Notes on a Nanobody Against an Imm6 Family Immunity Protein

The target is an Imm6 family immunity protein from unclassified Paenibacillus, and the sequence used here may be only one domain of it. The binder is a nanobody of 112 residues, a single antibody domain that reaches its target mainly through three loops, CDR1, CDR2 and CDR3. Both chains are numbered sequentially from their first residue.

Target sequence: MKEWEYTELTGCKVNDWSILPINKKIIFYLGLSEFIVQSFSDNNFFEDARNALDICWRWLETKIPAGDEIYALLDDGTEFGGLFIKMQMDEHEENEARWDCIVDAVSFVNKQAYILEGARYLPAPIENVDEDLIIHFLDRFHSINPENKNIVADFFGYILNTDIYTKEDMVTYFNK

Starting binder sequence: EVQLVESGGGLVQAGGSLRLSCVASGIILRENYMAWYRQPPGNERDWVATIWGSTLRYADSVKGRFTVSRDNAKNTLYLQMNSLEPEDTATYYCWDWEYDIWGQGTLVTVSS

Modelled complex:
Amino acid sequence: MKEWEYTELTGCKVNDWSILPINKKIIFYLGLSEFIVQSFSDNNFFEDARNALDICWRWLETKIPAGDEIYALLDDGTEFGGLFIKMQMDEHEENEARWDCIVDAVSFVNKQAYILEGARYLPAPIENVDEDLIIHFLDRFHSINPENKNIVADFFGYILNTDIYTKEDMVTYFNK
Amino acid sequence: EVQLVESGGGLVQAGGSLRLSCVASGIILRENYMAWYRQPPGNERDWVATIWGSTLRYADSVKGRFTVSRDNAKNTLYLQMNSLEPEDTATYYCWDWEYDIWGQGTLVTVSS
């Protein structure tokens, strides 16, 4: 992983991300997703994104529900179920990068749920989640708005220096 | 520098007891989601026990015989193993989920 790529994306040294504990990595993904969801253009699928993020926050707090239940948020096995299909059905082009970030965040949490369960089988999209996910997430996040680099740098600094994280903390942080 | 170091392994007769320690340095274990795993010779690594805050879970094969605990003042995770059986022979590893780090392992050999 390239040091300059992380520094440019986060305003922080690449070593800072790699040593960040996984619960803080989850908070990073979910927190920035809370910021993203505030700016969704009107669409029929906002409530699906909201529900998925709420379940991920619940998982972080309680380690419930199980990995298969989280995966069903992305793909429930039906022709039109899950975020993978719903993001393609959203006709607002400006939401594309926002959907990418939210799906990445949910996918990361889903990977962690499977890891904690000791699952031997993971759905292919989750099995393929690796350490490059953060690069994809940040590329998509920055493409939404040029000022998003400042938001990322400030939020990363906040996470490094703060130990208490809930969804409500993110609402407070991003509404100041 | 973050490390987990296991100790307390050794040779013990069936029916005996051992207490394994996992000392952390460079991190504070506190409420971390941590687990013990074991790798029998020539086999894959198997889950043994988990501690997360006050939540404890055990593999069926060790329930009632093994106890996991944590001493935050000593930054140490413990595995108390009682009524040991030859099938418990393995290298035992501690794992911290939050930091995704493993110790080097400590060998437990249970003779008949």
């Amino acid at each position: 992983m390239k040091e300059w790529e992380y520094t440019e994306l986060t305003g922080c040294k690449v070593n800072d991300w790699s040593i960040l504990p996984i619960n803080k990595k989850i908070i990073f993904y979910l927190g920035l997703s809370e910021f993203i969801v505030q700016s969704f253009s009107d669409n029929n699928f906002f409530e699906d994104a909201r529900n998925a993020l709420d379940i991920c926050w619940r998982w972080l707090e309680t380690k419930i529900p199980a990995g298969d239940e989280i995966y069903a948020l992305l793909d429930d096995g039906t022709e039109f179920g899950g975020l993978f299909i719903k993001m393609q059905m959203d006709e607002h082009e400006e939401n594309e990068a926002r959907w990418d970030c939210i799906v990445d965040a949910v996918s990361f949490v889903n990977k962690q749920a499977y890891i904690l369960e000791g699952a031997r089988y993971l759905p292919a999209p989750i099995e393929n989640v690796d350490e490059d996910l953060i690069i994809h997430f940040l590329d998509r996040f920055h493409s939404i708005n040029p000022e998003n680099k400042n938001i990322v740098a400030d939020f990363f600094g906040y996470i490094l220096n703060t130990d208490i994280y809930t969804k409500e903390d993110m609402v407070t942080y991003f509404n100041k | 520098e973050v490390q987990l170091v296991e100790s307390g392994g050794g040779l013990v007769q069936a029916g005996g007891s051992l207490r394994l320690s996992c000392v952390a340095s460079g991190i504070i274990l506190r409420e971390n989601y941590m687990a013990w795993y074991r790798q029998p010779p020539g086999n894959e690594r198997d889950w043994v026990a988990t501690i997360w805050g006050s939540t404890l879970r055990y593999a069926d094969s060790v329930k009632g015989r093994f106890t996991v605990s944590r001493d935050n003042a000593k930054n140490t995770l413990y595995l108390q193993m009682n009524s040991l059986e030859p099938e418990d022979t393995a290298t035992y590893y501690c794992w911290d989920w939050e930091y995704d780090i493993w110790g080097q392992g400590t060998l437990v050999t249970v003779s008949s």

The binder covers a mixed surface, built mostly from helices. I22, I26, W59, L60, I115 and L116 of the target offer greasy area. N23, T62 and Q112 are polar, while E61, K63 and E117 carry charge. P21, K63, I64 and G118 lie in loops.

In the starting design, CDR3 does much of the work. W97 packs on target I22, I26, W59, K63, Q112 and L116 and hydrogen-bonds to Q112. W95 packs on I115 and L116, and Y99 on P21. E98 packs on N23 and shares a backbone-to-backbone hydrogen bond with I22. From CDR1, Y33 packs on K63 and L116; from CDR2, W52 packs on E61, T62 and K63. Framework residue E44 forms a salt bridge with R120.

All structures and outcomes here are computed by a prediction model; nobody has measured binding. Each step below tests one or more swaps on the incumbent, the best design so far. A swap is carried forward only if the new design replaces the incumbent.

Step 1. The swap is W52F, in CDR2. It scores far below the incumbent, so W52 stays. The tryptophan packs on target E61, T62 and K63, but with phenylalanine the model settles on no reliable placement, leaving no new contacts to read. Both side chains are aromatic, so loss of aromaticity cannot be the reason, and the cause stays open.

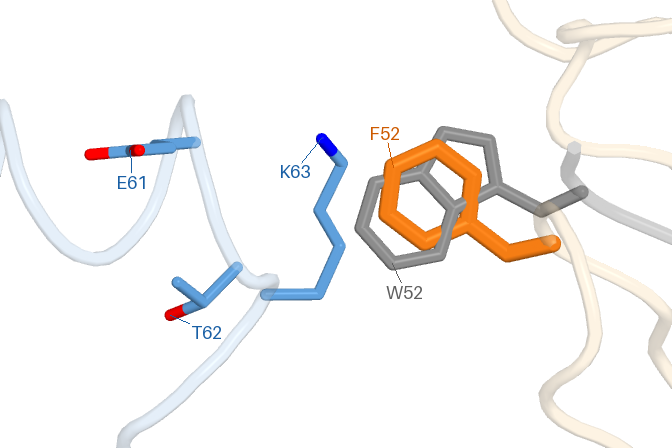
Close-up of W52F, with the old side chain in gray, the new one in orange and target residues E61, T62 and K63 in blue. Only one of the repeated predictions is pictured each time, with dashes for its possible hydrogen bonds; the discussion ignores those that don't recur across predictions.

Step 2. The swap is Y33A, in CDR1. It is predicted to be advantageous, and A33 joins the incumbent. Y33 packs on target K63 and L116; A33 keeps only L116. Meanwhile, the binder's W47 gains packing on E117 and G118, and the T50 side chain gains a hydrogen bond to the backbone of L116. A likely reason is that the smaller residue leaves its neighbors room to approach.

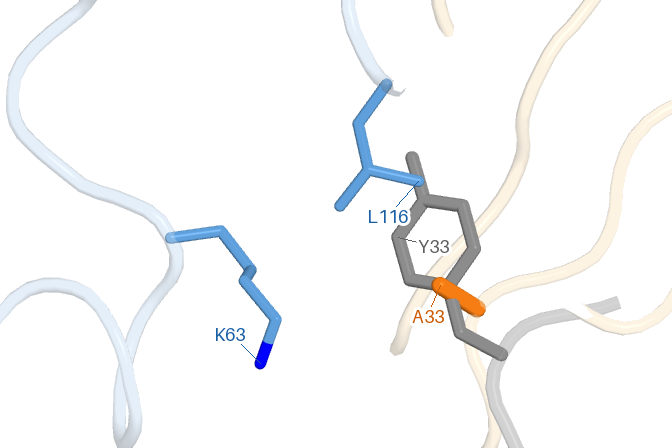
Close-up of Y33A beside target residues K63 and L116.

Step 3. The swap is W95K, in CDR3. The model predicts it to be tolerated, with no clear change, and the incumbent keeps W95. That tryptophan packs on target I115, while K95 hardly reaches it. Trading a greasy contact for a charged side chain might be expected to cost something, but the contacts do not explain why the score holds.

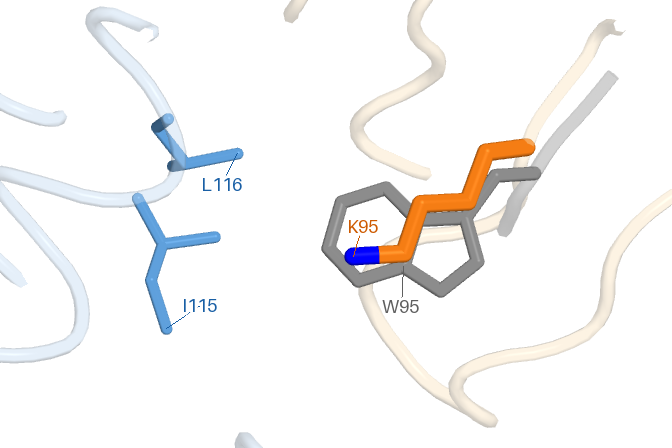
Close-up of W95K beside target residues I115 and L116.

Step 4. The swap is A33F, in CDR1. It is predicted to be strongly damaging, and A33 remains. Alanine packs on target L116; with phenylalanine, the model no longer finds a placement it trusts. The added bulk is the probable problem, since there may be little spare room here.

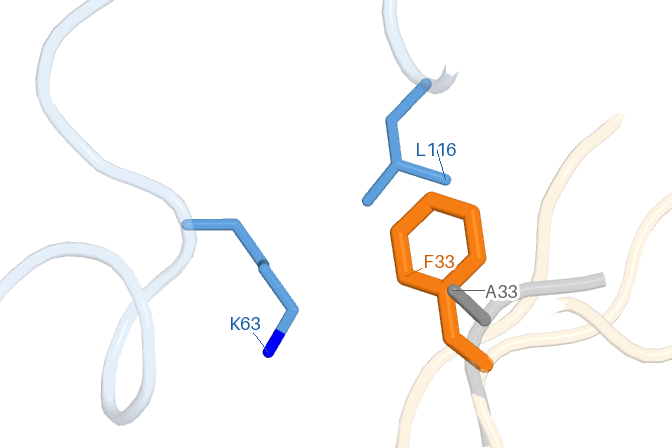
Close-up of A33F beside target residues K63 and L116.

Step 5. The swap is Y99W, in CDR3. By the model it is neither more nor less likely to bind, so Y99 stays. Both side chains pack on target P21. One aromatic ring system seems able to stand in for another against this proline.

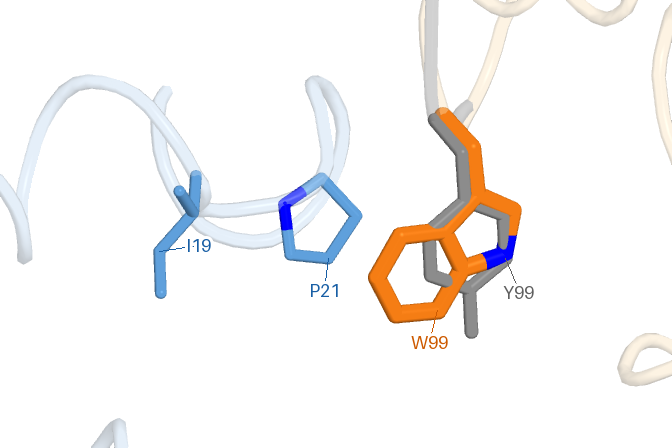
Close-up of Y99W beside target residues I19 and P21.

Step 6. The swap is A33L, in CDR1. It scores far below the incumbent, which keeps A33. The alanine's packing on target L116 gives way to a model with no trustworthy pose. Leucine is greasy but not aromatic, so size looks like the more likely fault than ring chemistry.

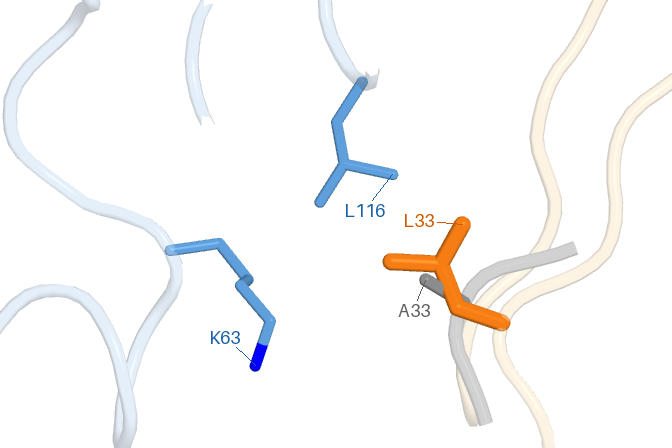
Close-up of A33L beside target residues K63 and L116.

Step 7. The swaps are R57K/D100N, in CDR2 and CDR3. Together they are predicted to be advantageous, and both are carried forward. R57 and K57 alike pack on target E117, a sensible partner for either positive charge. Neither D100 nor N100 has a steady contact with the target, though the change removes a negative charge. W52 also gains packing on L116. The pair was tested only as a pair, so the gain cannot be assigned to either swap.

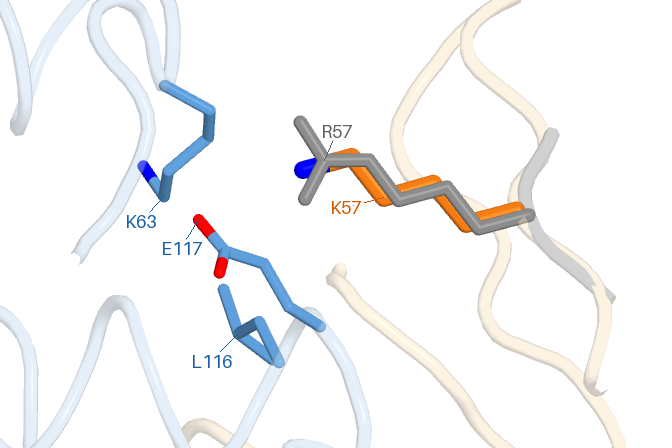
Close-up of R57K beside target residues K63, L116 and E117.

Step 8. The swap is Y99G, in CDR3. It is predicted to be damaging, and Y99 stays. Tyrosine packs on target P21, which glycine scarcely meets. N100 picks up packing on I22, but this does not rescue the score. Glycine has no side chain to cover the proline, which probably accounts for the loss.

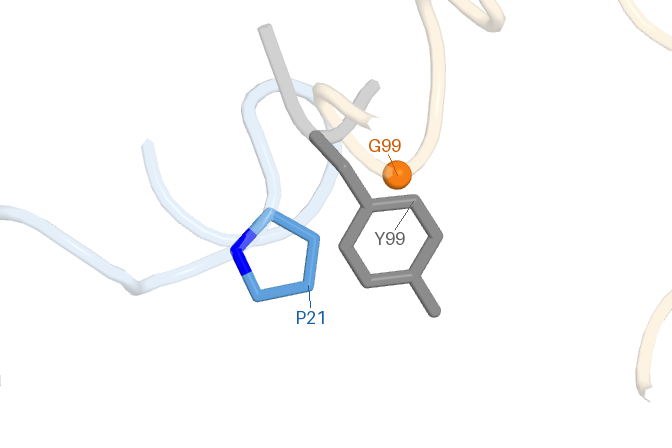
Close-up of Y99G beside target residue P21.

Step 9. The swap is Y99H, in CDR3. The design scores level with the incumbent, and Y99 is retained. Histidine, like tyrosine, packs on target P21. It is smaller but still has a flat aromatic ring, which may be enough.

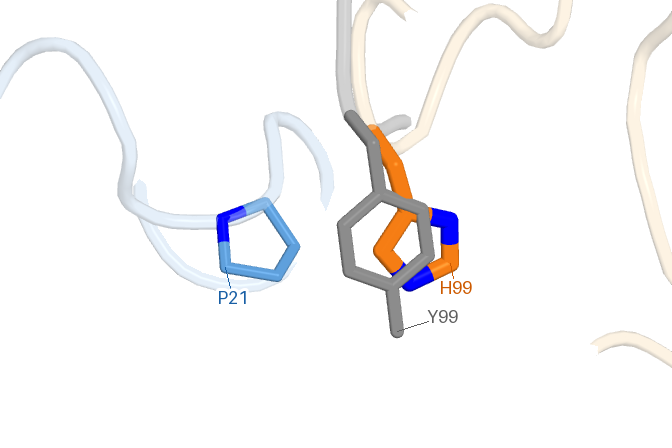
Close-up of Y99H beside target residue P21.

Step 10. The swaps are A33V/E98D, in CDR1 and CDR3. The pair is much less likely to bind, by the model, and neither swap is kept. V33 still packs on target L116, but T50 and W52 lose their packing on that residue. D98 keeps the backbone-to-backbone bond with I22 while giving up E98's packing on N23, and N100 gains packing on I22. Valine's extra bulk may disturb its neighbors, but the pair alone cannot divide the blame.

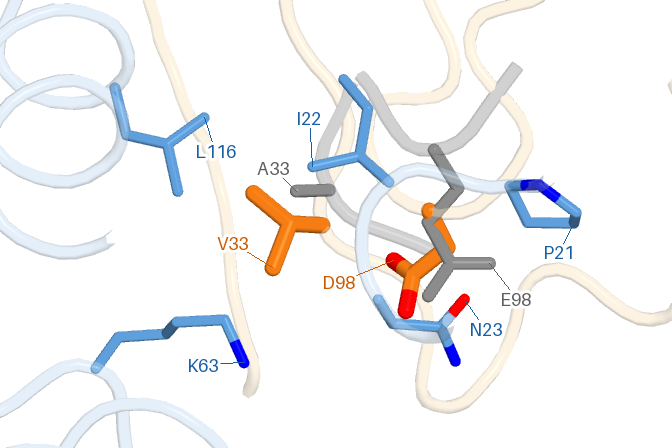
Close-up of E98D and A33V beside target residues P21, I22, N23, K63 and L116.

Step 11. The swap is A33V, in CDR1. It scores below the incumbent, though by less than the previous pair, and A33 stays. V33 again packs on target L116, and again T50 and W52 lose their packing there. Those losses therefore appear with valine alone, which fits the idea that even modest bulk at position 33 crowds its neighbors.

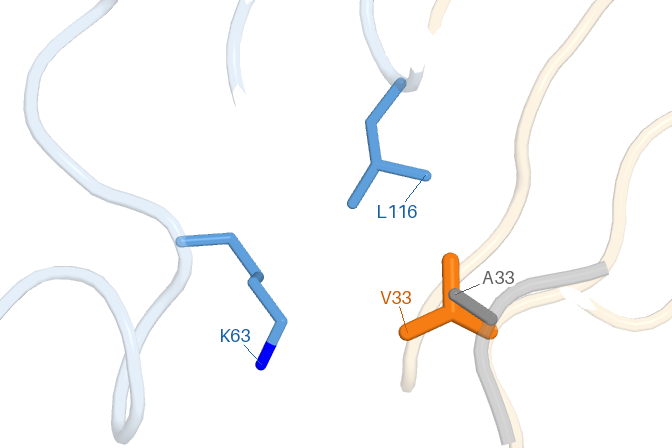
Close-up of A33V beside target residues K63 and L116.

Step 12. The swaps are N32A/A33Y, both in CDR1. Together they are predicted to be damaging, and the incumbent stands. Neither N32 nor A32 has a steady target contact. Y33 packs on target K63 as well as L116, one residue more than A33 touches, yet the score falls. Tyrosine's size is a plausible cause, although N32A could contribute.

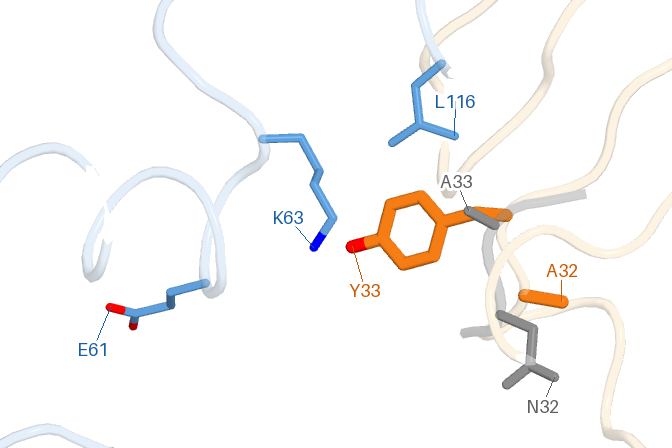
Close-up of A33Y and N32A beside target residues E61, K63 and L116.

Step 13. The swaps are W52F/E98D, in CDR2 and CDR3. The pair scores far above the incumbent, and both swaps are carried forward. W52 packs on target K63 and L116, whereas F52 packs on T62 and K63. Nearby, the T55 side chain gains a hydrogen bond to the backbone of T62 and packing on I64, and the K57 side chain gains a hydrogen bond to the backbone of K63. D98 keeps the backbone bond with I22 but not the packing on N23. The smaller ring may let CDR2 settle closer. W52F failed alone in an earlier background, so context matters, and the credit belongs to the pair.

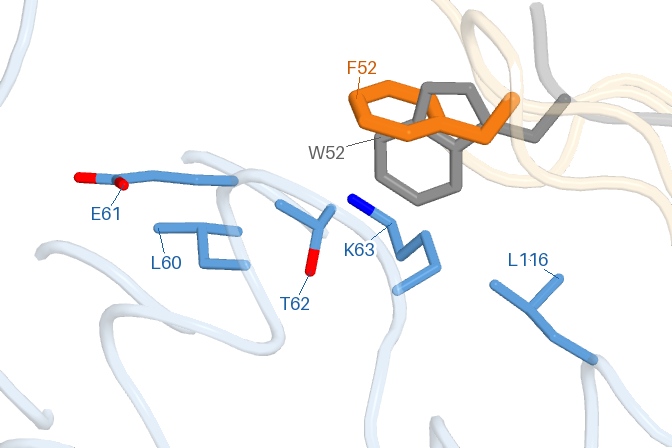
Close-up of W52F beside target residues L60, E61, T62, K63 and L116.

Step 14. The swap is W95L, in CDR3. It is predicted to be strongly damaging, and W95 stays. Tryptophan packs on target I115; L95 has no steady contact, though D98 gains packing on N23. Lost contact alone is a weak explanation, because W95K also gave up most of this packing and was tolerated in an earlier incumbent.

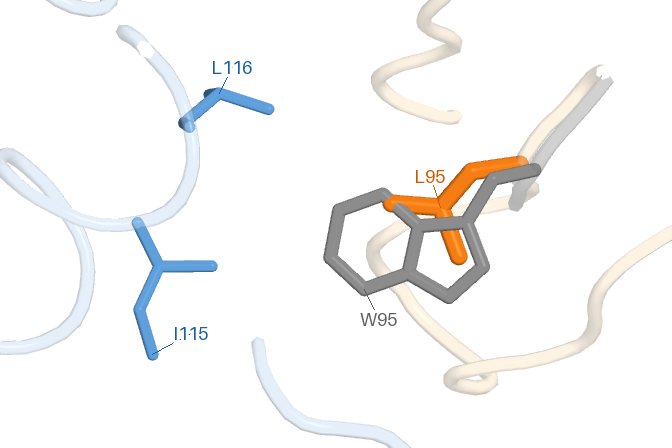
Close-up of W95L beside target residues I115 and L116.

Step 15. The swaps are A33W/Y99I, in CDR1 and CDR3. The pair scores far below the incumbent, and both original residues remain. A33 packs on target L116 and Y99 on P21, but the swapped design yields no dependable pose. Tryptophan's bulk at position 33 is a reasonable suspect; the share due to isoleucine is unknown.

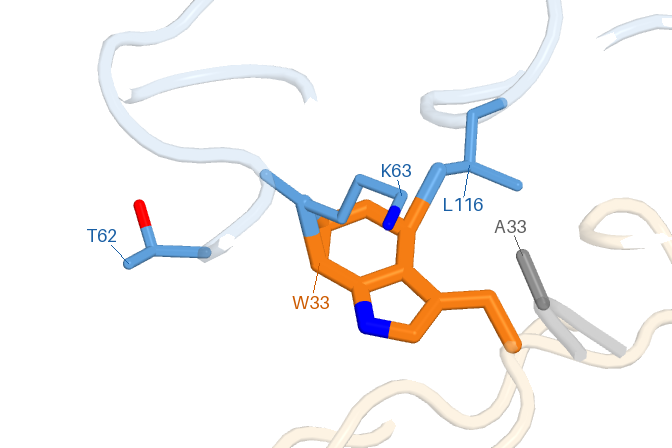
Close-up of A33W beside target residues T62, K63 and L116.

Step 16. The swaps are F52W/W97L, in CDR2 and CDR3. Together they are predicted to be strongly damaging, and neither is kept. The binder shifts on the target. W52 moves into much of the area W97 had covered, packing on I22, N23, W59, K63, Q112 and L116 and hydrogen-bonding to N23, while L97 packs only on I115. E44 and D46 gain salt bridges with R120, but A33 loses L116, and T55 loses its bond to T62 and its packing on I64. Leucine cannot replace tryptophan's broad aromatic surface, which may help explain the shift.

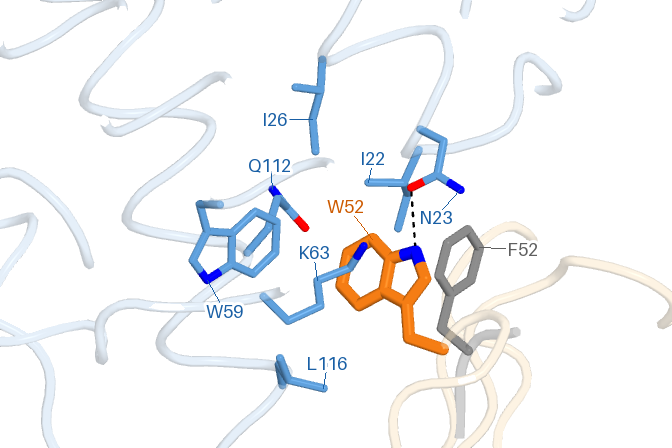
Close-up of F52W, with the old binder laid onto the new pose, beside target residues I22, N23, I26, W59, K63, Q112 and L116.

Step 17. The swaps are K57R/W97T, in CDR2 and CDR3. The pair is far less likely to bind, by the model, so K57 and W97 stay. K57 packs on and forms a salt bridge with target E117, and its side chain bonds to the backbone of K63. W97 packs on I22, N23, I26, W59, K63, Q112 and L116 and hydrogen-bonds to Q112. The new design has no confident placement. Threonine is far too small to cover what tryptophan covers, a likely factor, but the pair does not isolate it.

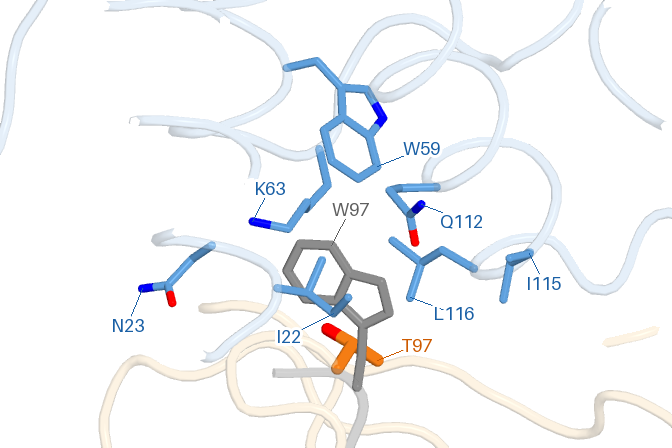
Close-up of W97T beside target residues I22, N23, W59, K63, Q112, I115 and L116.

Step 18. The swaps are F52W/D98R, in CDR2 and CDR3. Together they score far below the incumbent, which is unchanged. W52 packs on target K63 and L116, and W95 gains L116. R98 keeps the backbone bond with I22 and adds packing on N23. However, T55 loses its bond to T62 and its packing on I64, and K57 loses its bond to K63. The larger ring at position 52 may hold CDR2 away from those partners, though D98R also reverses a charge.

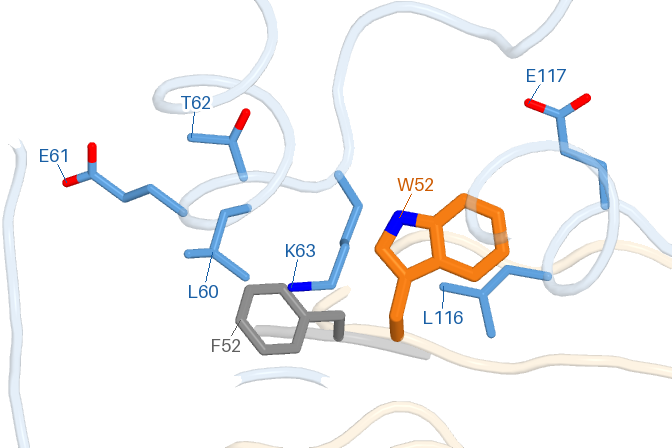
Close-up of F52W beside target residues L60, E61, T62, K63, L116 and E117.

The best design overall is the incumbent from step 13, carrying Y33A, W52F, R57K, E98D and D100N. It scores far above the starting design, and its modelled interface is confident.

Final binder sequence: EVQLVESGGGLVQAGGSLRLSCVASGIILRENAMAWYRQPPGNERDWVATIFGSTLKYADSVKGRFTVSRDNAKNTLYLQMNSLEPEDTATYYCWDWDYNIWGQGTLVTVSS

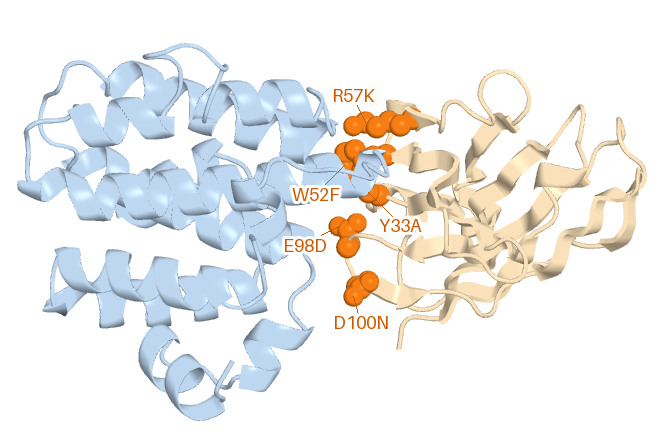
The whole final complex, with the target in pale blue, the binder in pale orange and the side chains that differ from the start as orange spheres.

What does this target want from a binder? The predictions favor a broad aromatic residue at position 97, set among target I22, W59, Q112 and L116. Leucine and threonine both failed there, though only alongside other swaps. At position 99 they favor an aromatic side chain against P21: tyrosine, tryptophan and histidine score alike, while glycine does worse. Position 33 should stay small beside L116. Valine, leucine and phenylalanine all score worse than alanine, as does the original tyrosine.

CDR2 needs more caution. Phenylalanine at 52 is favored in the final setting, where T55 and K57 can bond to the backbone of T62 and K63, but it failed in the starting design, and its success came together with E98D. A positive charge at 57 suits E117; whether lysine truly beats arginine was never isolated. At 98, aspartate belongs to the best design, yet the backbone bond to I22 also survives with glutamate or arginine, so that bond does not explain the preference. Tryptophan at 95 is the safe choice: leucine is damaging, and lysine was tolerated only in an earlier background.

The predictions advise against bulk at 33, against stripping the side chain from 99, and against judging a swap by its number of contacts alone.